The target is the phosphate ABC transporter substrate-binding protein from Thauera.

Target sequence: MRIHTLVAALLVLLLPTHDVAAEELVLIVNRDSGISALSREQASHLFLGRVKMLPSGARANVVEVEPLRASFYRRLLGRDIAEINAYWARLQFSGRTQPPLRVADSAAAISRVAQDPDAIAFVDLVPDDPRARVVLRLGP

Starting binder sequence: SLEEDIEFDRDALEFLQEMYAIVKKNFKQLKKDFKAAKKAGKASAADEAEFEALKGLYEQLLKELGKLMKKIKARLEEYKNQ

Computed backbone of the complex, before any changes:
């Protein structure tokens, strides 16, 4: 068995990232979703998979921006990314829920939100796209 | 909420405990297998170098898992004192 490949992969999963803090993170939804604002509690429930539905009643398509994940969860929940990774690994292992979709950057997240009325994401800039609406701001 | 924080920490801790046990067991087996190969004269210099690299990775992984588990256990205990 390729034991050292497995060990290296586990180590990467659990090591904290050395992140450069973005100025501000914003949560965005589609303008046609009917959602104008979210509380931090509503956001935490959605991004931790505790609630499946947006306040609109639609099933949420939750999107993470990979390089912003550590900063997002620290600002939203005060938790290290290793703790978040362990939480999701446990839920997936037990078959209880699926983790959010991950995209490579804010531009990809904005594009997905603009095209999907049921999407929610976080990004490091206020979108230019009129189809994306900011519903929560998370300062540094 | 406090109850949600406890549930989060318990879920994370369960995963980490499982991973710690698996990694520890595999590390024990790796050490045993290498000692047997070395005793039988079947461990090349390259095999020894690979073992030392893997030993370092295992030790670091167990250390990081242990640190995180300790942090979570301490937090779960703190909730009881609130």
């Amino acid at each position: 068995m390729r034991i050292h490949t497995l060990v290296a992969a586990l180590l990467v999963l659990l090591l904290p990232t050395h992140d450069v803090a973005a100025e501000e993170l914003v949560l965005i939804v589609n303008r046609d979703s009917g959602i104008s604002a979210l509380s931090r509690e509503q956001a935490s429930h959605l991004f931790l998979g505790r609630v499946k539905m947006l306040p609109s009643g639609a099933r949420a398509n939750v999107v993470e921006v990979e390089p912003l994940r550590a900063s997002f969860y620290r600002r939203l929940l005060g938790r290290d990314i290793a703790e978040i990774n362990a939480y999701w690994a446990r839920l997936q292992f037990s078959g209880r829920t699926q983790p959010p979709l991950r995209v490579a950057d804010s531009a990809a997240a904005i594009s997905r939100v603009a095209q999907d009325p049921d999407a929610i994401a976080f990004v490091d800039l206020v979108p230019d796209d009129p189809r994306a609406r900011v519903v929560l701001r998370l300062g540094p | 909420s406090l109850e949600e924080d406890i549930e989060f920490d318990r879920d994370a801790l369960e995963f980490l405990q499982e991973m710690y046990a698996i990694v520890k067991k595999n590390f024990k087996q790796l050490k045993k297998d290498f000692k047997a190969a070395k005793k039988a004269g079947k461990a090349s210099a390259a095999d020894e170098a690979e073992f030392e690299a893997l030993k370092g990775l295992y030790e670091q992984l167990l250390k990081e898992l242990g640190k995180l588990m300790k942090k979570i256990k301490a937090r779960l205990e703190e909730y009881k004192n609130q």

All structures and binding outcomes described here are computed predictions, untested by experiment.

## Mutant E7P

Replacing E7 in the binder's first helix with proline weakens predicted binding. The glutamate only grazes target R50, so little direct contact is at stake, yet the mutant cannot be placed reliably on the target. Proline lacks the backbone amide hydrogen that a helix uses for hydrogen bonding, which makes a disturbed helix the likely cause. The starting design remains the parent.

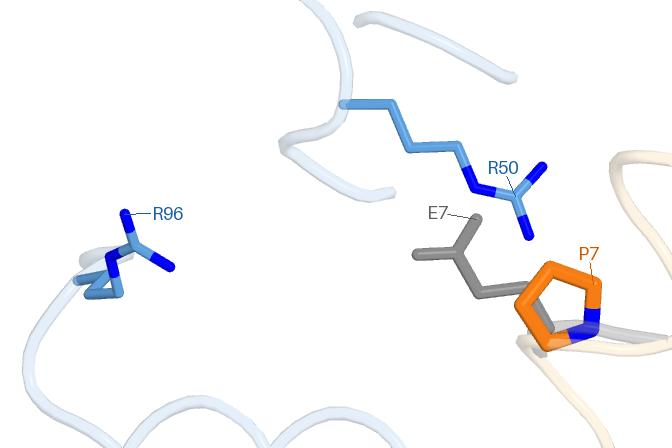
E7P is shown near target R50 and R96, with the old side chain in gray, the new one in orange and target residues in blue. In every panel, a dashed line is a polar contact in that particular model; the text goes by what most predictions agree on, which may be fewer bonds.

## Mutant N26Q

Predicted binding is stronger with N26Q, farther along the first helix. Both amides rest against target I3, but glutamine is longer by a methylene group. Elsewhere, binder F15 gains contact with target L13, while binder Q60 leaves target L11. The added reach may let the binder settle differently against the target's hydrophobic N-terminal helix. This mutant becomes the parent.

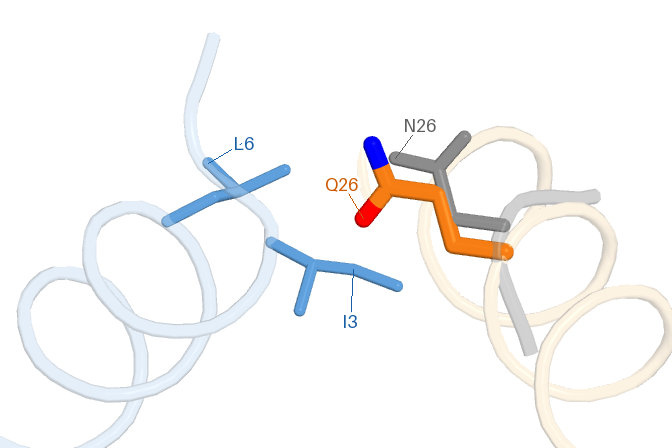
N26Q is shown beside target I3 and L6.

## Mutant E64Q

E64Q, in the second helix, leaves predicted binding about the same and is not retained. The glutamate lies at the edge of contact with target L14, and the glutamine finds no consistent partner, although binder Q60 returns to target L11. In this parent, the charge at position 64 appears to matter little.

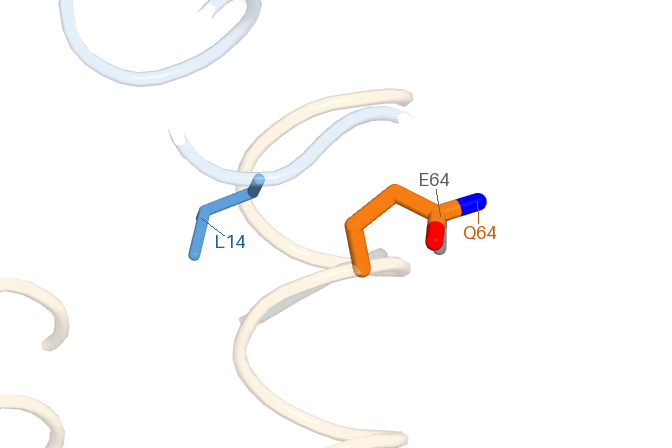
E64Q is shown with target L14.

## Mutant L68R

The second-helix replacement L68R gives weaker predicted binding, so the parent keeps its leucine. That leucine makes a nonpolar contact with target A82. Arginine instead forms salt bridges with target D80 and E83 and lies against E83. The new ion pairs may not repay the lost hydrophobic contact and the cost of desolvating and ordering a long, charged side chain.

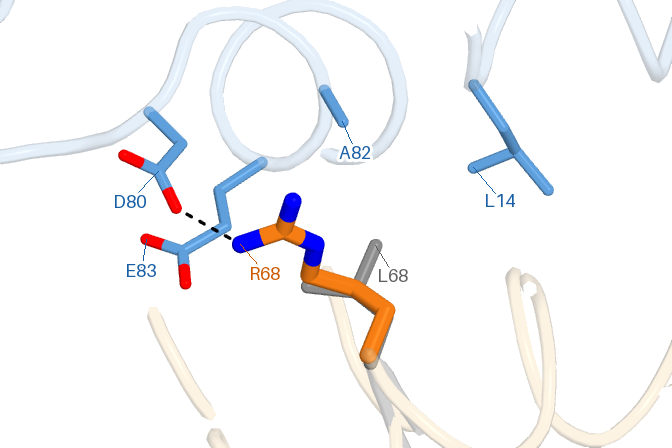
L68R is shown among target L14, D80, A82 and E83.

## Mutant D11Q

With D11Q in the first helix, predicted binding is essentially unchanged. Aspartate contacts target R90 and forms a salt bridge with target R96, whereas glutamine keeps R90 and trades the bridge for contact with target Y87. Binder Q60 also meets target L11, and binder K71 pairs with target E83. The gains and the loss seem to balance, and the parent stands.

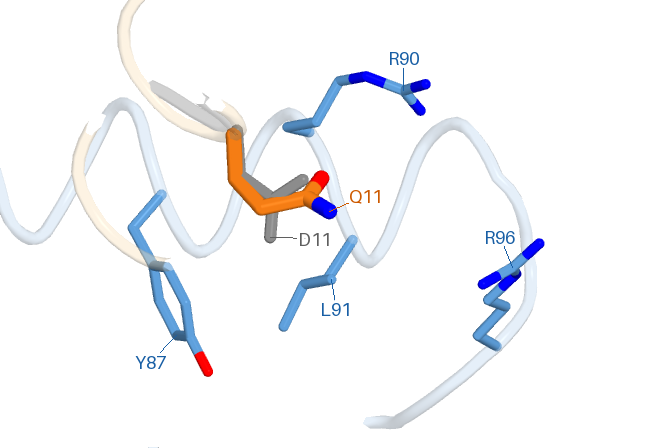
D11Q is shown with target Y87, R90, L91 and R96.

## Mutant L16Y

The L16Y mutant is predicted to bind more weakly than the parent and is set aside. Either side chain reaches from the first helix to target A86. However, binder E4 loses its backbone hydrogen bond with target R50, and binder F8 loses target E83 and I84. New contacts from binder L30 to target H4 and binder Q60 to target L11 apparently do not compensate. The bulky ring and its polar hydroxyl may be hard to accommodate here.

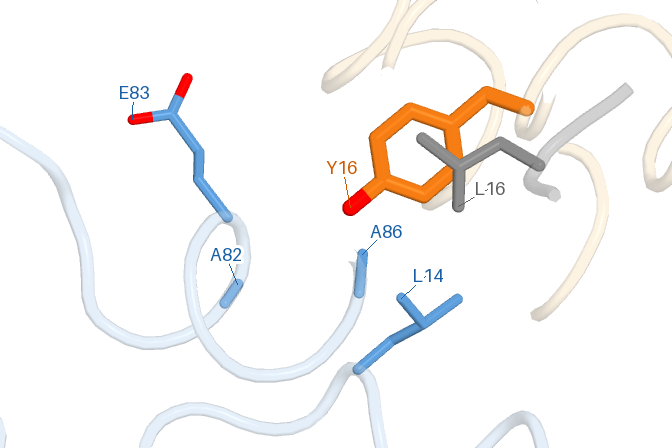
L16Y is shown near target L14, A82, E83 and A86.

## Mutant L54K

Predicted binding weakens when L54K places a lysine in the second helix, and the replacement is dropped. Contact with target H4 persists, while the distant binder E14 loses its contact with target R90. A positive charge may be unwelcome beside the histidine and the target's N terminus, but the contacts alone do not establish the cause.

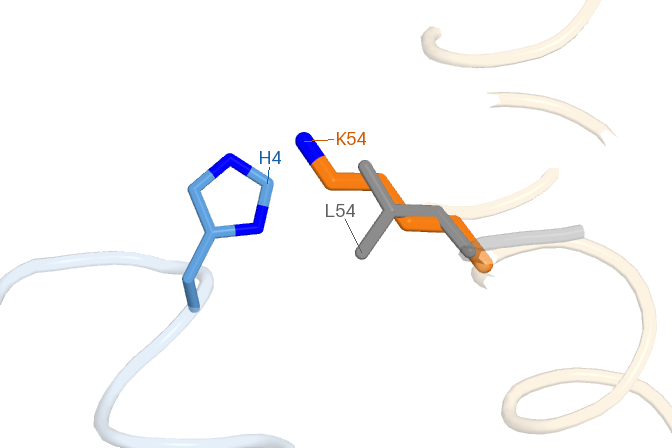
L54K is shown next to target H4.

## Mutant D9E

D9E makes predicted binding far weaker. In the parent, this first-helix aspartate forms a salt bridge with target R79 while lying close to the like charge of target E83. With glutamate, no dependable bound arrangement emerges. Because the charge is preserved, the result suggests a geometric constraint: a longer side chain may pair poorly with R79 or come too near E83. D9 stays.

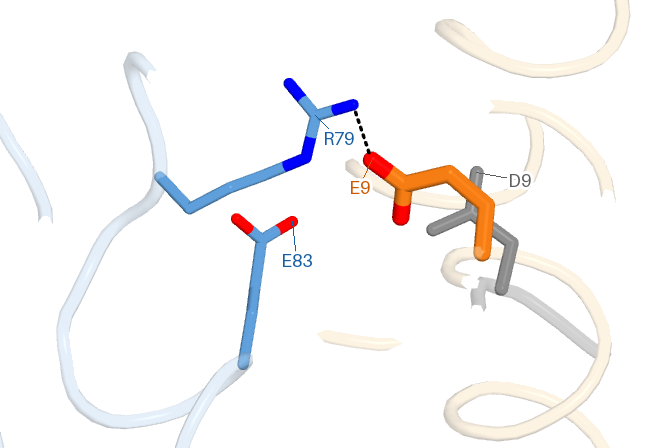
D9E is shown with target R79 and E83.

## Mutant L61A

Shortening a second-helix side chain through L61A strengthens predicted binding. Leucine contacts target V7, L10 and L11, of which alanine keeps only L11. Other binder residues gain partners, however: F15 meets target L10, Q60 meets target L11 and E64 meets target L14. A smaller residue plausibly lets the helices fit together better over a longer stretch. The new parent carries N26Q/L61A.

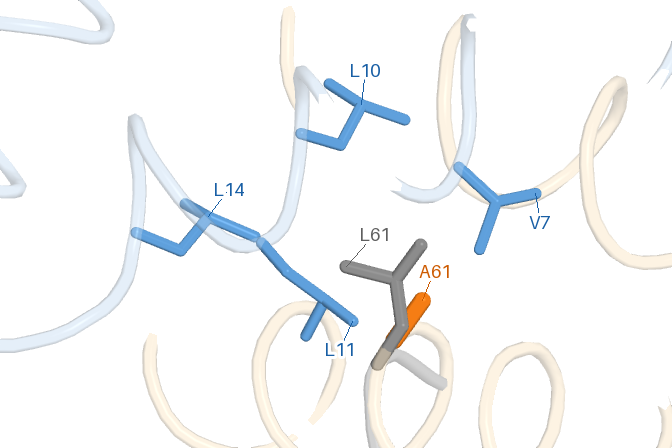
L61A is shown against target V7, L10, L11 and L14.

## Mutant L16F

L16F has no appreciable effect on predicted binding and is not adopted. Phenylalanine keeps the leucine's contact with target A86 and adds target L14 and E83, while binder L57 reaches target L11. Against this, binder E4 no longer rests on target H45 or makes its backbone hydrogen bond with target R50, and binder F8 leaves target I84. Both aromatic replacements at position 16 thus disturb contacts near the start of the first helix. Tyrosine's hydroxyl may explain its poorer outcome, although the two mutants have different parents.

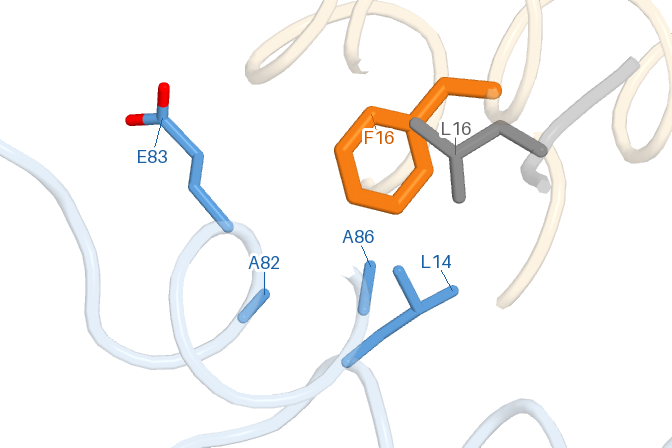
L16F is shown among target L14, A82, E83 and A86.

## Mutant R75Y

Much weaker predicted binding follows from R75Y, late in the second helix. The arginine forms a salt bridge with target E83, despite lying near the positive charge of target R79. Tyrosine cannot supply that ion pair, and the mutant's position on the target becomes uncertain. The bridge probably matters more than any repulsion from R79. The parent retains R75.

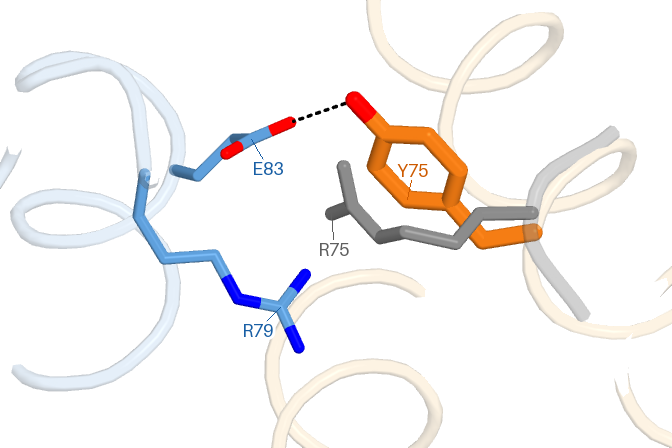
R75Y is shown beside target R79 and E83.

## Mutant K71S

K71S, a helical turn earlier, weakens predicted binding and is discarded. Lysine forms a salt bridge with target D80, whereas the short, neutral serine only brushes target E83. Binder L57 and I72 gain contacts with target L11 and E83, respectively, but binder D11 loses its bridge to target R96 and binder A12 loses target A86. This acidic part of the target seems to favor a long, positive side chain at position 71.

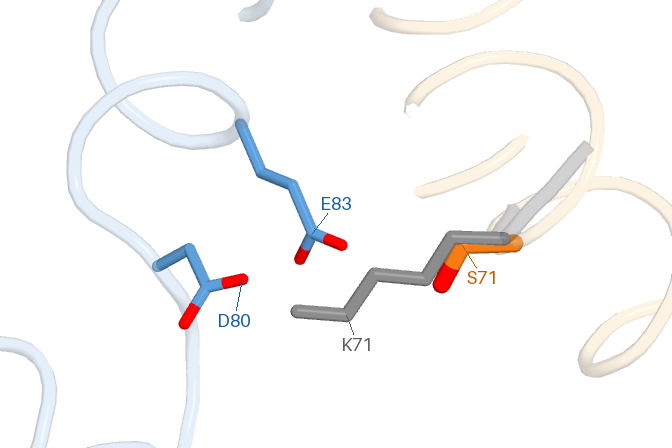
K71S is shown with target D80 and E83.

## Mutant D9Q

Predicted binding is far weaker for D9Q, leaving the parent in place. A neutral amide should relieve repulsion from target E83, but it cannot keep the salt bridge with target R79, and the complex is no longer modelled with confidence. Glutamine and glutamate are both longer than aspartate and both fare badly, so a short side chain may be essential. The separate contribution of charge remains unresolved.

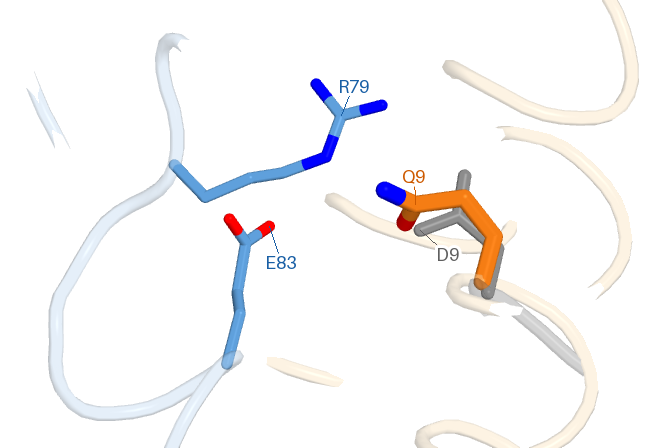
D9Q is shown near target R79 and E83.

## Mutant L54D

The L54D mutant roughly matches the parent in predicted binding and is not carried forward. Aspartate preserves the contact with target H4 and adds a hydrogen bond to it. Position 54 therefore does not seem to need a hydrophobic residue, and the earlier loss with lysine more likely reflects its positive charge or length.

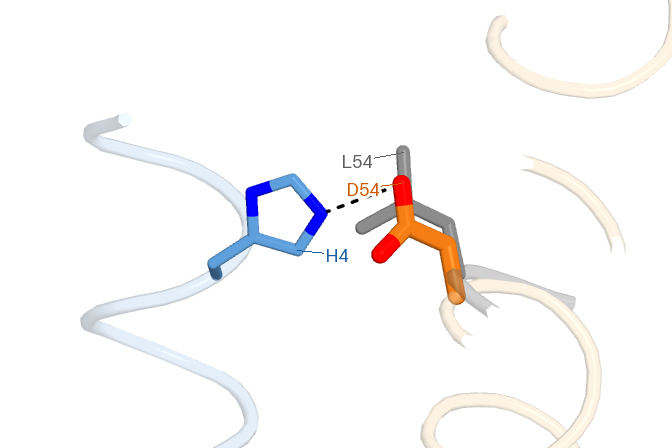
L54D is shown beside target H4.

## Mutant A12L

A12L, in the first helix, makes predicted binding far stronger. Alanine reaches only target A86, while leucine spans target E83 and A86. Salt bridges appear between binder D11 and target R90 and between binder K71 and target E83, and binder L57 meets target L11. In exchange, binder E4 gives up its packing against target H45 and its backbone hydrogen bond with target R50, and binder F8 leaves E83. Leucine probably fills space that alanine leaves open, helping to seat the neighboring charges. The parent is now N26Q/L61A/A12L.

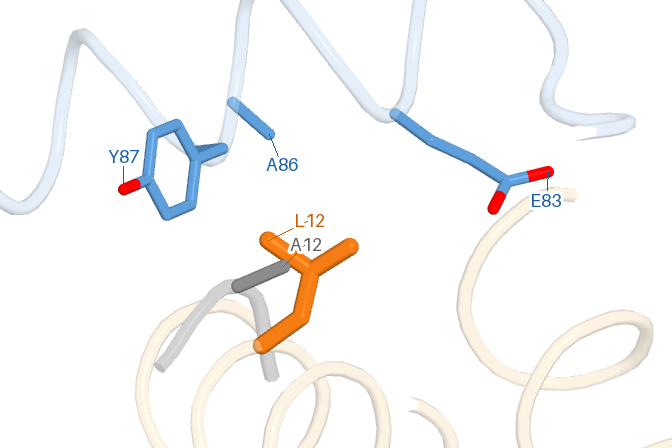
A12L is shown against target E83, A86 and Y87.

## Mutant M19L

Predicted binding holds steady with M19L in the first helix, and the parent keeps methionine. The flexible methionine lies against target L10, whereas the shorter, branched leucine only skims target L10 and F93. Binder E4 gains a salt bridge with target R50, which may offset the looser local fit.

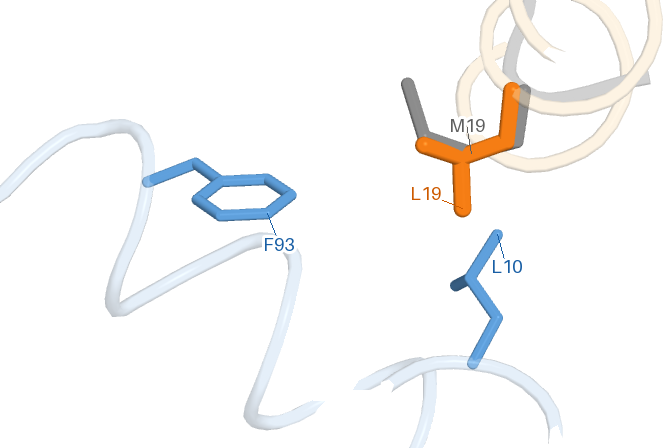
M19L is shown with target L10 and F93.

## Mutant Y58V

Y58V, in the second helix, makes little difference to predicted binding. Tyrosine hydrogen-bonds to target H4 and rests against H4 and V7, while valine makes only glancing contact with target I3 and V7. Compensation may come from the first helix, where binder V23 meets target L6, binder F27 meets target I3 and binder E4 pairs with target R50. The replacement is not kept.

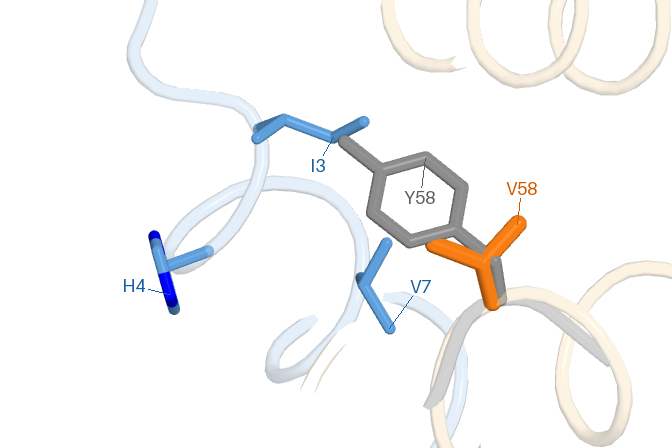
Y58V is shown near target I3, H4 and V7.

## Mutant L68Y

With L68Y, predicted binding is comparable to that of the parent, which is retained. Tyrosine preserves the leucine's contact with target A82, extends to target D80 and E83, and hydrogen-bonds to D80. Binder E4 also gains contact with target H45 and a salt bridge to target R50. Why these additions bring no benefit is unclear. Still, leucine and tyrosine both reach A82 and the less favorable arginine does not, suggesting that this nonpolar contact matters.

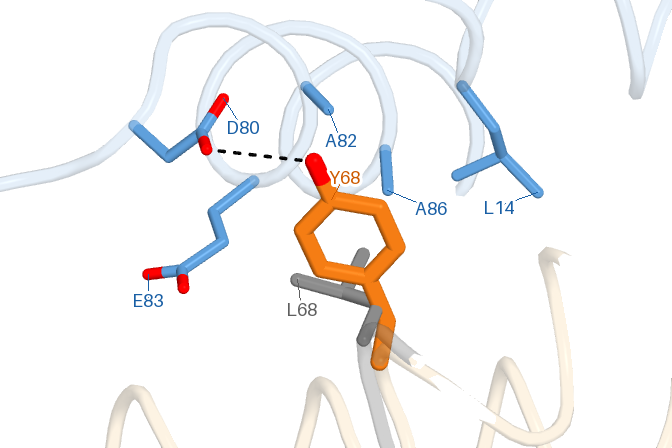
L68Y is shown among target L14, D80, A82, E83 and A86.

## The final design and the target's preferences

The best design is A12L/N26Q/L61A, with a confidently modelled interface and far stronger predicted binding than the starting binder.

Final binder sequence: SLEEDIEFDRDLLEFLQEMYAIVKKQFKQLKKDFKAAKKAGKASAADEAEFEALKGLYEQALKELGKLMKKIKARLEEYKNQ

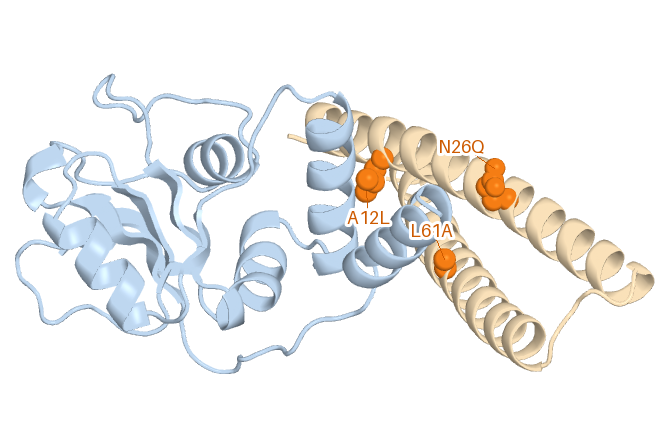
The whole final complex is shown with the target in pale blue, the binder in pale orange and the side chains that differ from the start as orange spheres.

The predictions favor a binder that matches the charged patch formed by target R79, D80 and E83. Binder D5 and D9 pair with R79, K71 with D80 and E83, and R75 with E83. Among the residues tried, the preferences are aspartate at binder position 9, lysine at 71 and arginine at 75. Nonpolar contacts adjoin this patch: binder F8 meets target L48, R79 and Y87, and binder F15 meets target A89, R90 and F93, although neither phenylalanine is tested by replacement. Between them, position 12 strongly prefers leucine to alanine, while position 68 accepts leucine or tyrosine against target A82.

Along the target's N-terminal helix, the predictions favor fit over bulk, with alanine at binder position 61 facing target L11 and glutamine at 26 against target I3. Binder positions 19, 54, 58 and 64 each tolerate a replacement without benefit, as does position 11 near target R90. The changes to avoid in the binder are proline at 7, a longer side chain at 9, loss of the positive residues at 71 or 75, tyrosine at 16, lysine at 54 and arginine at 68.